The target is 5-hydroxyisourate hydrolase.

Target sequence: MVRITSHVLDLGLGRPASGVPVRLERKAGNGWEPVGADGLTTDGDGRVPDLTAGQVGGGDAVGAFRLTFATGGYLAEQHHQTEPFYPEVVITFSVGRQQADQHFHIPLLLSPYGYSSYRGS

Starting nanobody, numbered sequentially along the chain: ELQLVESGGGLVQAGGSLTVSCAASGFTLRYWAMGWSRQAPGKERELVAGIAIDGSTYYADTVKGRFTISRDNAKNTLYLQMNSLKPEDTAMYYCARTGFPIRRLENYKYWGQGTQVTVSG

Computed backbone of the complex, before any changes:
């Protein structure tokens, strides 16, 4: 079973970004479909647990996935952006056949006008 | 600070219609998903309707075709139009905020105090 987790950090305020909705989708044909829990919201430490909910294995664990962070509400509330610059952030990544049982931790480092992501541990 | 206030409940005859409202303060409603739940005496709270950030909707099977969720972003207000009301629709109705997904009651936060809807037979 592949595991996919995330962590949102607010670099502008120097703290975890709590209350950010995050969803995971798998590429299916010409589109994307929800997998696992169909989304979670970051906790007080800015974390979401395994978004697959232990339900993604075998051939379904191989291919393209994307995380969508619904950052607009957070930025409006915490950074007072009347029109949030990042209403959402989407991070697409791939899982190879030999990685299908691995843990993918994919944090988002968020600022009002910039972000970055990486595969962590 | 974050506050949701439901209103518009009352007594209505079976087969009648009623609209309940939910006024939001302390946050901008359009950047979040929203929903309605209800709780009858002696029963568990159940999710009735949801509206996603992108405007897509969810309805419980027990109300599908009779209830319509909508929002007015200029007034920062969520609505539930209830038609063809039945005695089993009698409950306290609550609104709340969520992110992803809109069909999972446990993801909703900041529930209001509720507005009572009573349908007489």
């Amino acid at each position: 079973m592949v595991r996919i987790t995330s962590h949102v950090l607010d670099l502008g305020l120097g703290r975890p970004a709590s209350g950010v909705p995050v969803r995971l989708e798998r590429k299916a044909g010409n589109g994307w479909e929800p997998v696992g829990a169909d989304g979670l919201t970051t906790d007080g430490d800015g974390r979401v647990p395994d978004l697959t909910a232990g339900q993604v294995g075998g051939g379904d664990a191989v291919g393209a996935f994307r995380l969508t962070f619904a950052t607009g509400g957070y930025l409006a509330e915490q950074h007072h952006q009347t029109e949030p610059f990042y209403p959402e952030v989407v991070i697409t990544f791939s899982v190879g056949r030999q990685q299908a049982d691995q843990h993918f931790h994919i944090p988002l480092l968020l600022s009002p006008y910039g972000y970055s992501s990486y595969r962590g541990s | 600070e974050l506050q949701l206030v439901e209103s518009g409940g009352g007594l209505v005859q079976a087969g009648g219609s009623l609209t309940v409202s939910c006024a939001a303060s302390g946050f901008t409603l359009r950047y979040w998903a929203m929903g309605w739940s209800r709780q009858a005496p002696g029963k568990e709270r159940e999710l009735v309707a949801g509206i996603a950030i992108d405007g897509s909707t969810y309805y419980a099977d027990t109300v599908k075709g009779r209830f319509t969720i909508s929002r007015d972003n200029a007034k920062n207000t969520l609505y539930l139009q209830m038609n063809s009301l039945k005695p089993e629709d009698t409950a306290m109705y609550y609104c709340a905020r969520t992110g992803f997904p809109i069909r999972r009651l446990e993801n909703y936060k900041y529930w209001g105090q509720g507005t009572q809807v009573t349908v007489s037979g």

All structures and outcomes here come from computation, not measurement.

For the nanobody's Y58→N variant, binding to the target probably deteriorates sharply. Y58 sits in CDR2 and has no stable contact with the target, yet with asparagine there the binder can no longer be placed reliably. The contacts don't explain this, and the starting design remains our reference.

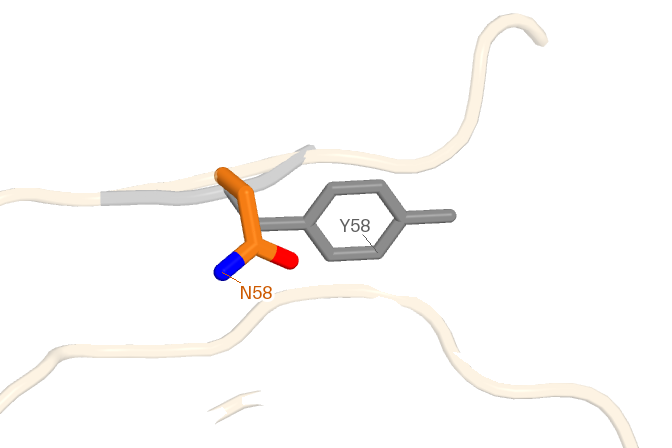
Y58→N overlaid on the reference pose, with the old side chain gray and the new one orange; target residues, blue in close-ups, are too distant to appear. Only one of the repeated predictions is pictured each time, with dashes for its possible hydrogen bonds; only those that persist from model to model count as bonds in the text.

What G26→Q is predicted to do to binding is strengthen it. Neither glycine nor glutamine at this CDR1 position makes lasting contact with the target, so the benefit may be indirect, perhaps through the loop's shape. This design becomes the reference.

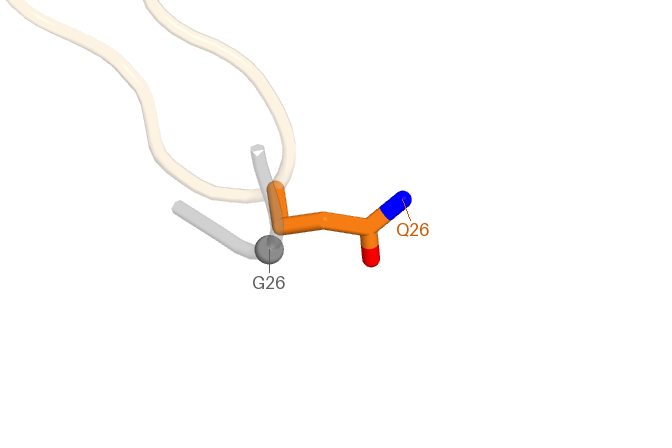
G26→Q, with no target residue near enough to draw.

With G99→L, the binder's modelled affinity falls steeply. In CDR3, G99 only grazes target P21, and the leucine design has no dependable binding pose. There may be no room for a side chain, or the loop may need glycine's flexibility. G99 stays.

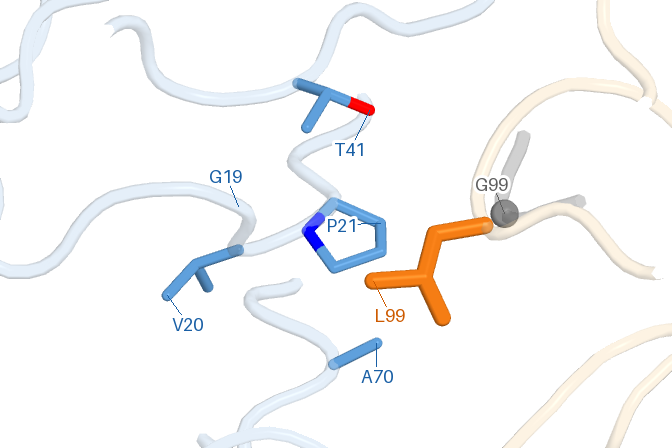
G99→L overlaid on the reference pose, near target G19, V20, P21, T41 and A70.

In the calculations, P101→D is predicted to strengthen binding. The CDR3 proline rests against target D38; aspartate keeps that contact and adds a hydrogen bond between the two backbones. Binder F100 also reaches target T68, while binder R104 loses its hydrogen bond to the backbone of target A37. Placing a negative charge beside D38 should be unfavorable, so the gain may come from releasing proline's backbone constraint. The mutation joins Q26 in the reference.

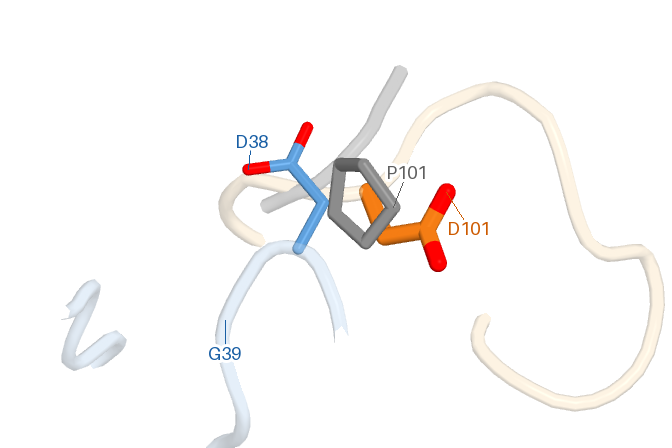
P101→D beside target D38 and G39.

Next is T28→P, and predicted binding is essentially unaffected. Threonine at this CDR1 position has no consistent target partner, whereas proline leans on target A76. Meanwhile, the backbone hydrogen bond between binder D101 and target D38 disappears, possibly offsetting the new packing. The reference keeps T28.

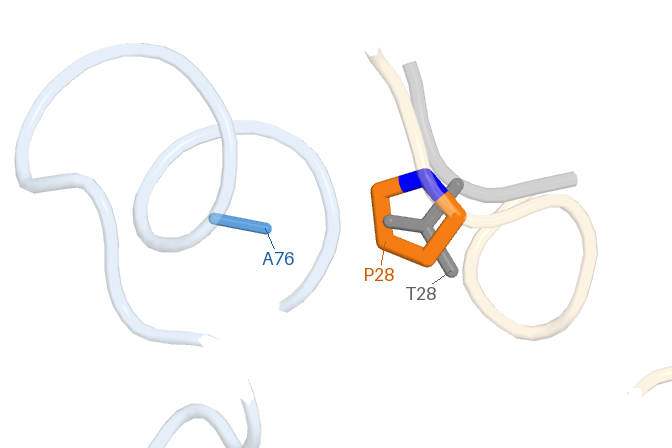
T28→P beside target A76.

For the F100→M variant, binding probably gets much weaker. In CDR3, F100 lies against target P21, V22, R23, T68 and A70, and with methionine no convincing complex emerges. A flat, rigid ring plausibly covers the nonpolar parts of this patch better than a flexible chain does. F100 stays.

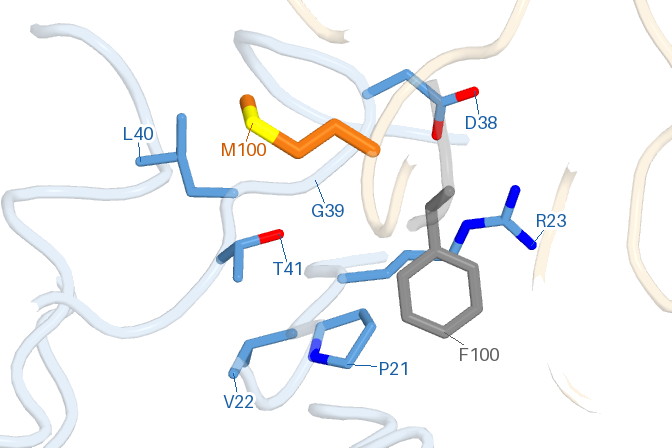
F100→M overlaid on the reference pose, near target P21 to R23 and D38 to T41.

What R104→S does to predicted binding is leave it about as it is. By now this CDR3 arginine only brushes target A37, and serine makes no stable contact, so there seems to be little to lose. The reference is unchanged.

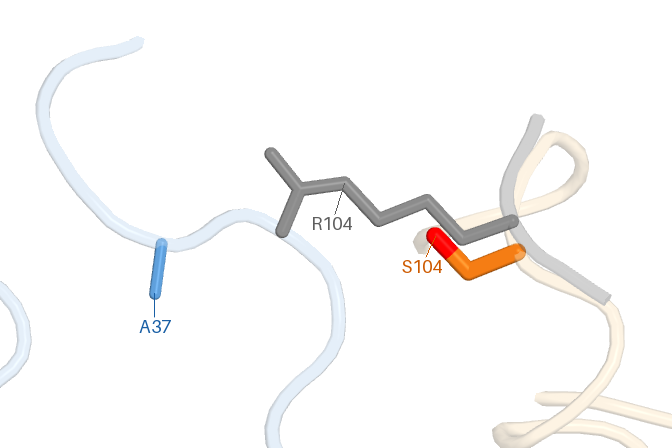
R104→S beside target A37.

With Y58→N + D101→G, the computed affinity rises. Binder position 58 still has no steady partner. G101 gives up aspartate's packing and backbone hydrogen bond with target D38 and only skims target D38 and G39, but the close pairing of negative charges is gone. Binder Y31 also gains a hydrogen bond to target E83.

Less repulsion in a loop still free of proline is a plausible explanation, though neither mutation can take the credit alone. Context evidently matters, since Y58→N by itself is predicted to harm the starting design badly. Both mutations enter the reference.

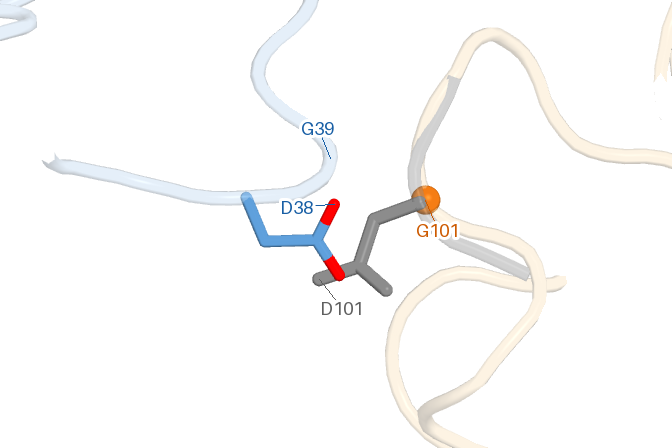
D101→G beside target D38 and G39.

In the calculations, Y31→S + R97→T is predicted to weaken binding severely. Binder Y31, in CDR1, nestles against target G72, G73 and P84 and hydrogen-bonds to target E83. Binder R97, in CDR3, forms a salt bridge with target E77. The short, neutral replacements offer neither a ring nor a positive charge, and the binder finds no reliable placement. Either loss could be responsible, and neither mutation is kept.

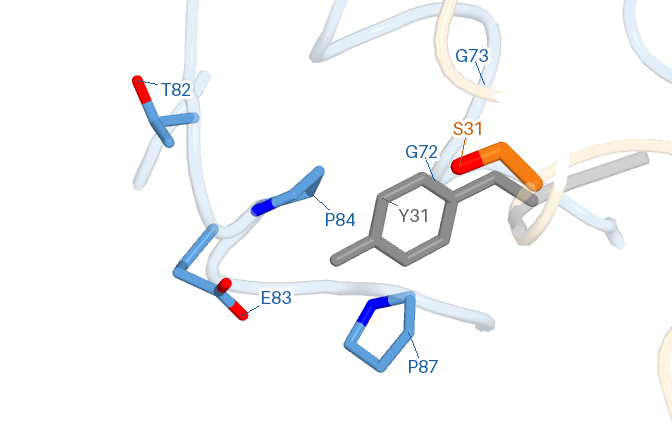
Y31→S overlaid on the reference pose, near target G72, G73, E83 and P84.

Now consider Y31→H + R97→A: predicted binding is greatly diminished. Histidine offers a smaller ring for tyrosine's spot by target G72, G73 and P84, while alanine cannot pair with target E77. The complex is too uncertain to read new contacts from, and the two effects cannot be separated. The reference stands.

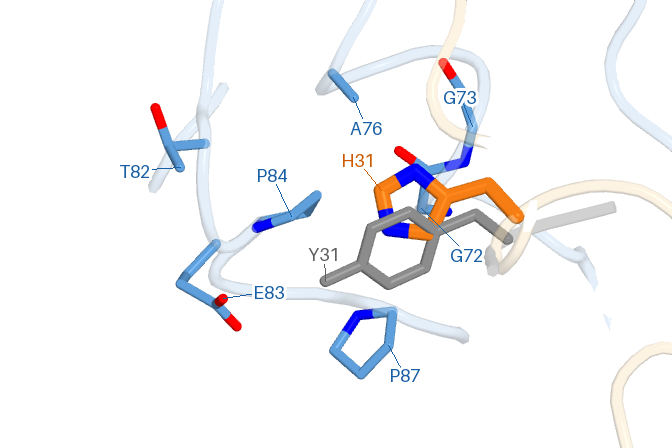
Y31→H overlaid on the reference pose, near target G72, G73, A76, E83 and P84.

For the F100→Y variant, binding probably suffers heavily. Only a hydroxyl is added to the ring that covers target P21, V22, R23, T68 and A70, yet no trustworthy pose remains. That group may crowd the site or be buried without a hydrogen-bond partner. Phenylalanine is retained.

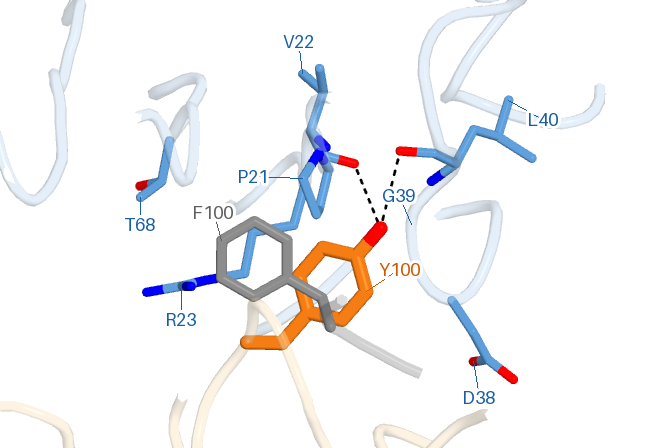
F100→Y among target P21, V22, R23, D38, G39, L40 and T68.

What Y31→F + F100→W is expected to do to binding is weaken it greatly. Binder F31 keeps tyrosine's packing and adds target A76, but lacks the hydroxyl and loses the bond to target E83. Binder W100 gains a hydrogen bond to the backbone of target P21 and keeps most of phenylalanine's neighbors, though not target T68. The missing hydroxyl, the bulkier ring or both may be the cause. Neither mutation carries forward.

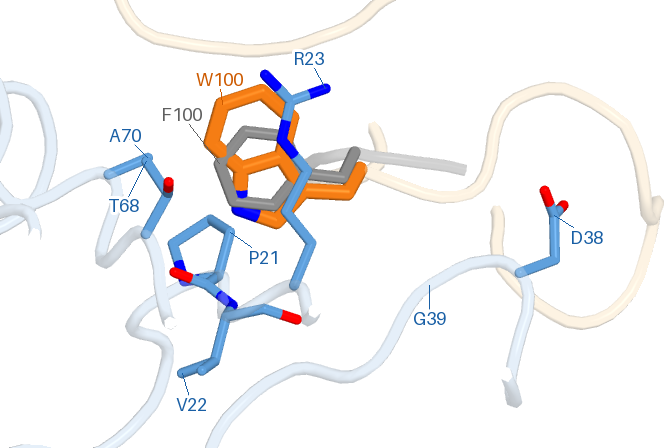
F100→W among target P21, V22, R23, D38, G39, T68 and A70.

With N107→D, the modelled affinity falls. This CDR3 asparagine lightly touches target D38 and G39, while aspartate holds no lasting contact, perhaps because D38 repels it. Binder G101 gains a backbone hydrogen bond with target D38, but binder Y31 loses its bond to target E83. N107 stays.

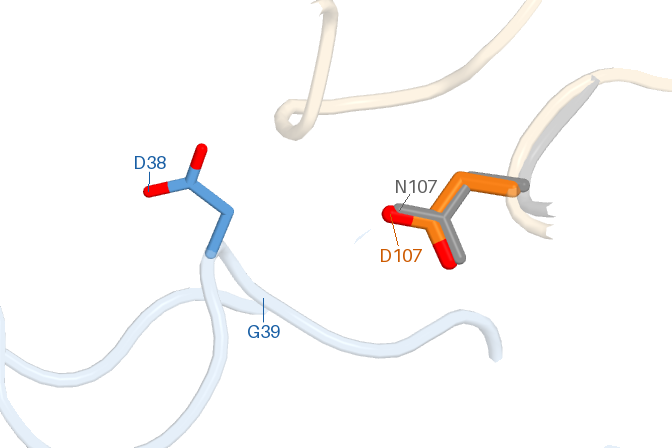
N107→D beside target D38 and G39.

In the calculations, R97→M + R104→Y is predicted to weaken binding sharply. Methionine is long but uncharged, so it cannot replace the salt bridge to target E77, and the design has no well-defined pose. Binder R104 only grazes target D38, which makes the loss of R97 the likelier cause, although the new tyrosine could contribute. Both mutations are dropped.

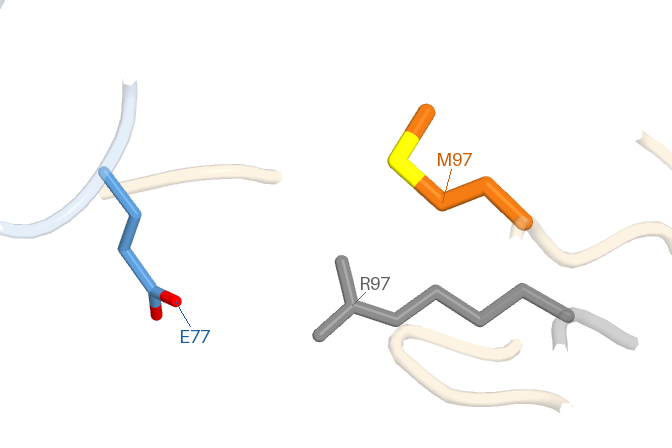
R97→M beside target E77.

Next comes R104→N, and computed binding is about the same. Asparagine brushes target D38 much as arginine does. Binder N107 settles against target G39, while binder Y31 loses its packing with target G73 and its hydrogen bond to target E83, suggesting that this bond is not essential. The reference keeps R104.

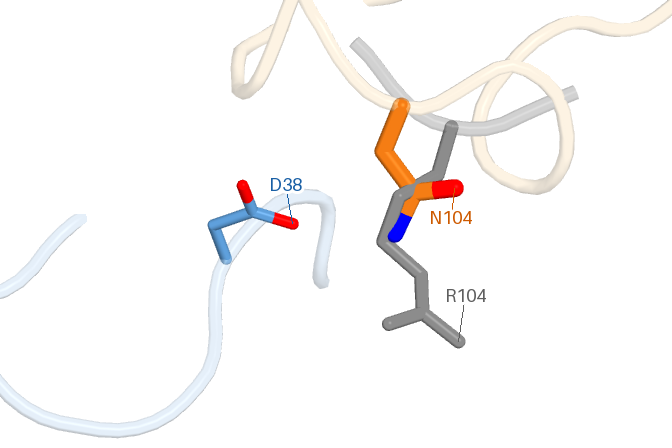
R104→N beside target D38.

For the W32→Y variant, binding probably deteriorates. Both rings at this CDR1 position sit against target P21, G73 and E77 and hydrogen-bond to E77. Elsewhere, the backbone of binder T28 gains a hydrogen bond to target E77, and binder Y31 reaches target A76. However, Y31 loses its bond to target E83, and binder R97 loses its salt bridge. The larger tryptophan may help keep those neighbors aligned, and it stays.

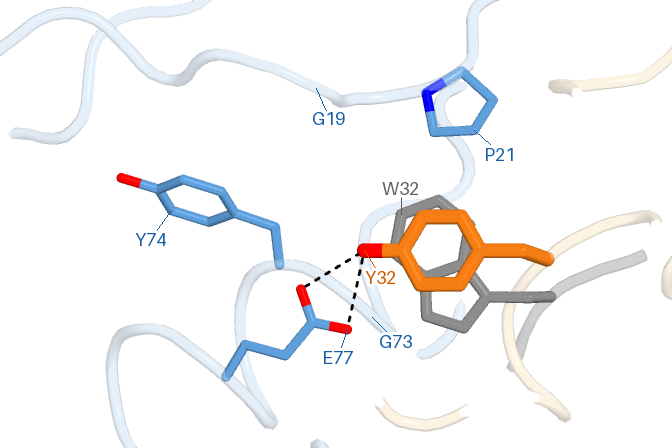
W32→Y among target G19, P21, G73, Y74 and E77.

What Y31→R is predicted to do to binding is weaken it drastically. Arginine might seem a natural partner for target E83, but this design cannot be placed with confidence. Tyrosine's flat ring probably suits the surface of target G72, G73 and P84 better than a flexible, charged chain does. The mutation is not kept.

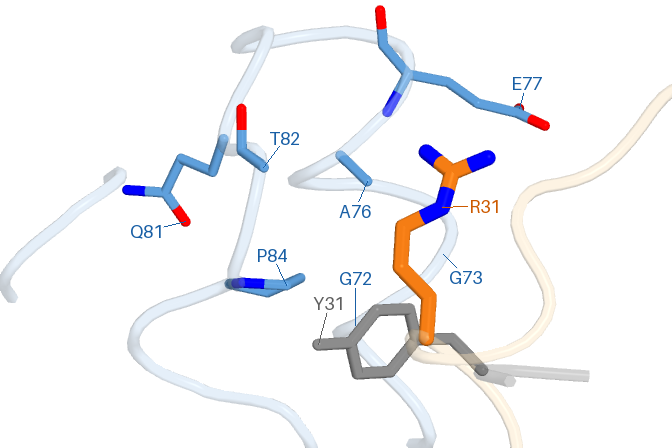
Y31→R overlaid on the reference pose, near target G72, G73, A76, E77 and P84.

The best design overall carries G26→Q + Y58→N + P101→G. Its interface is modelled with confidence, and it is predicted to bind far better than the starting nanobody.

Final sequence: ELQLVESGGGLVQAGGSLTVSCAASQFTLRYWAMGWSRQAPGKERELVAGIAIDGSTNYADTVKGRFTISRDNAKNTLYLQMNSLKPEDTAMYYCARTGFGIRRLENYKYWGQGTQVTVSG

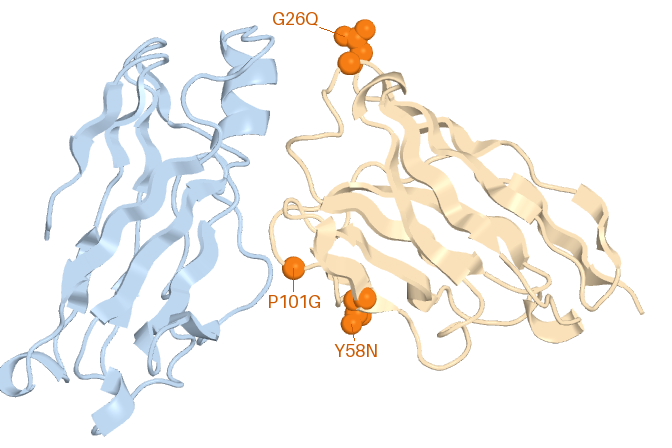
The final complex, with the target pale blue, the binder pale orange and the side chains that differ from the start as orange spheres.

Against this target, the predictions favor closely fitting aromatic rings backed by a salt bridge. Binder position 100 wants phenylalanine against target P21, V22, R23, T68 and A70. Position 31 favors tyrosine over target G72, G73 and P84, within hydrogen-bonding reach of E83, and position 32 favors tryptophan against target P21, G73 and E77. Target E77 also pairs with binder R97 and touches binder F27, and every design that replaces R97 fares badly, though always alongside another mutation.

Around binder F100, the predictions favor glycine at 99 and something other than proline at 101, with glycine in the best design. Position 104 tolerates serine or asparagine without gain. The changes to avoid are leucine at 99, aspartate at 107 near target D38, and swaps of the central rings, even ones as conservative as F100→Y or W32→Y.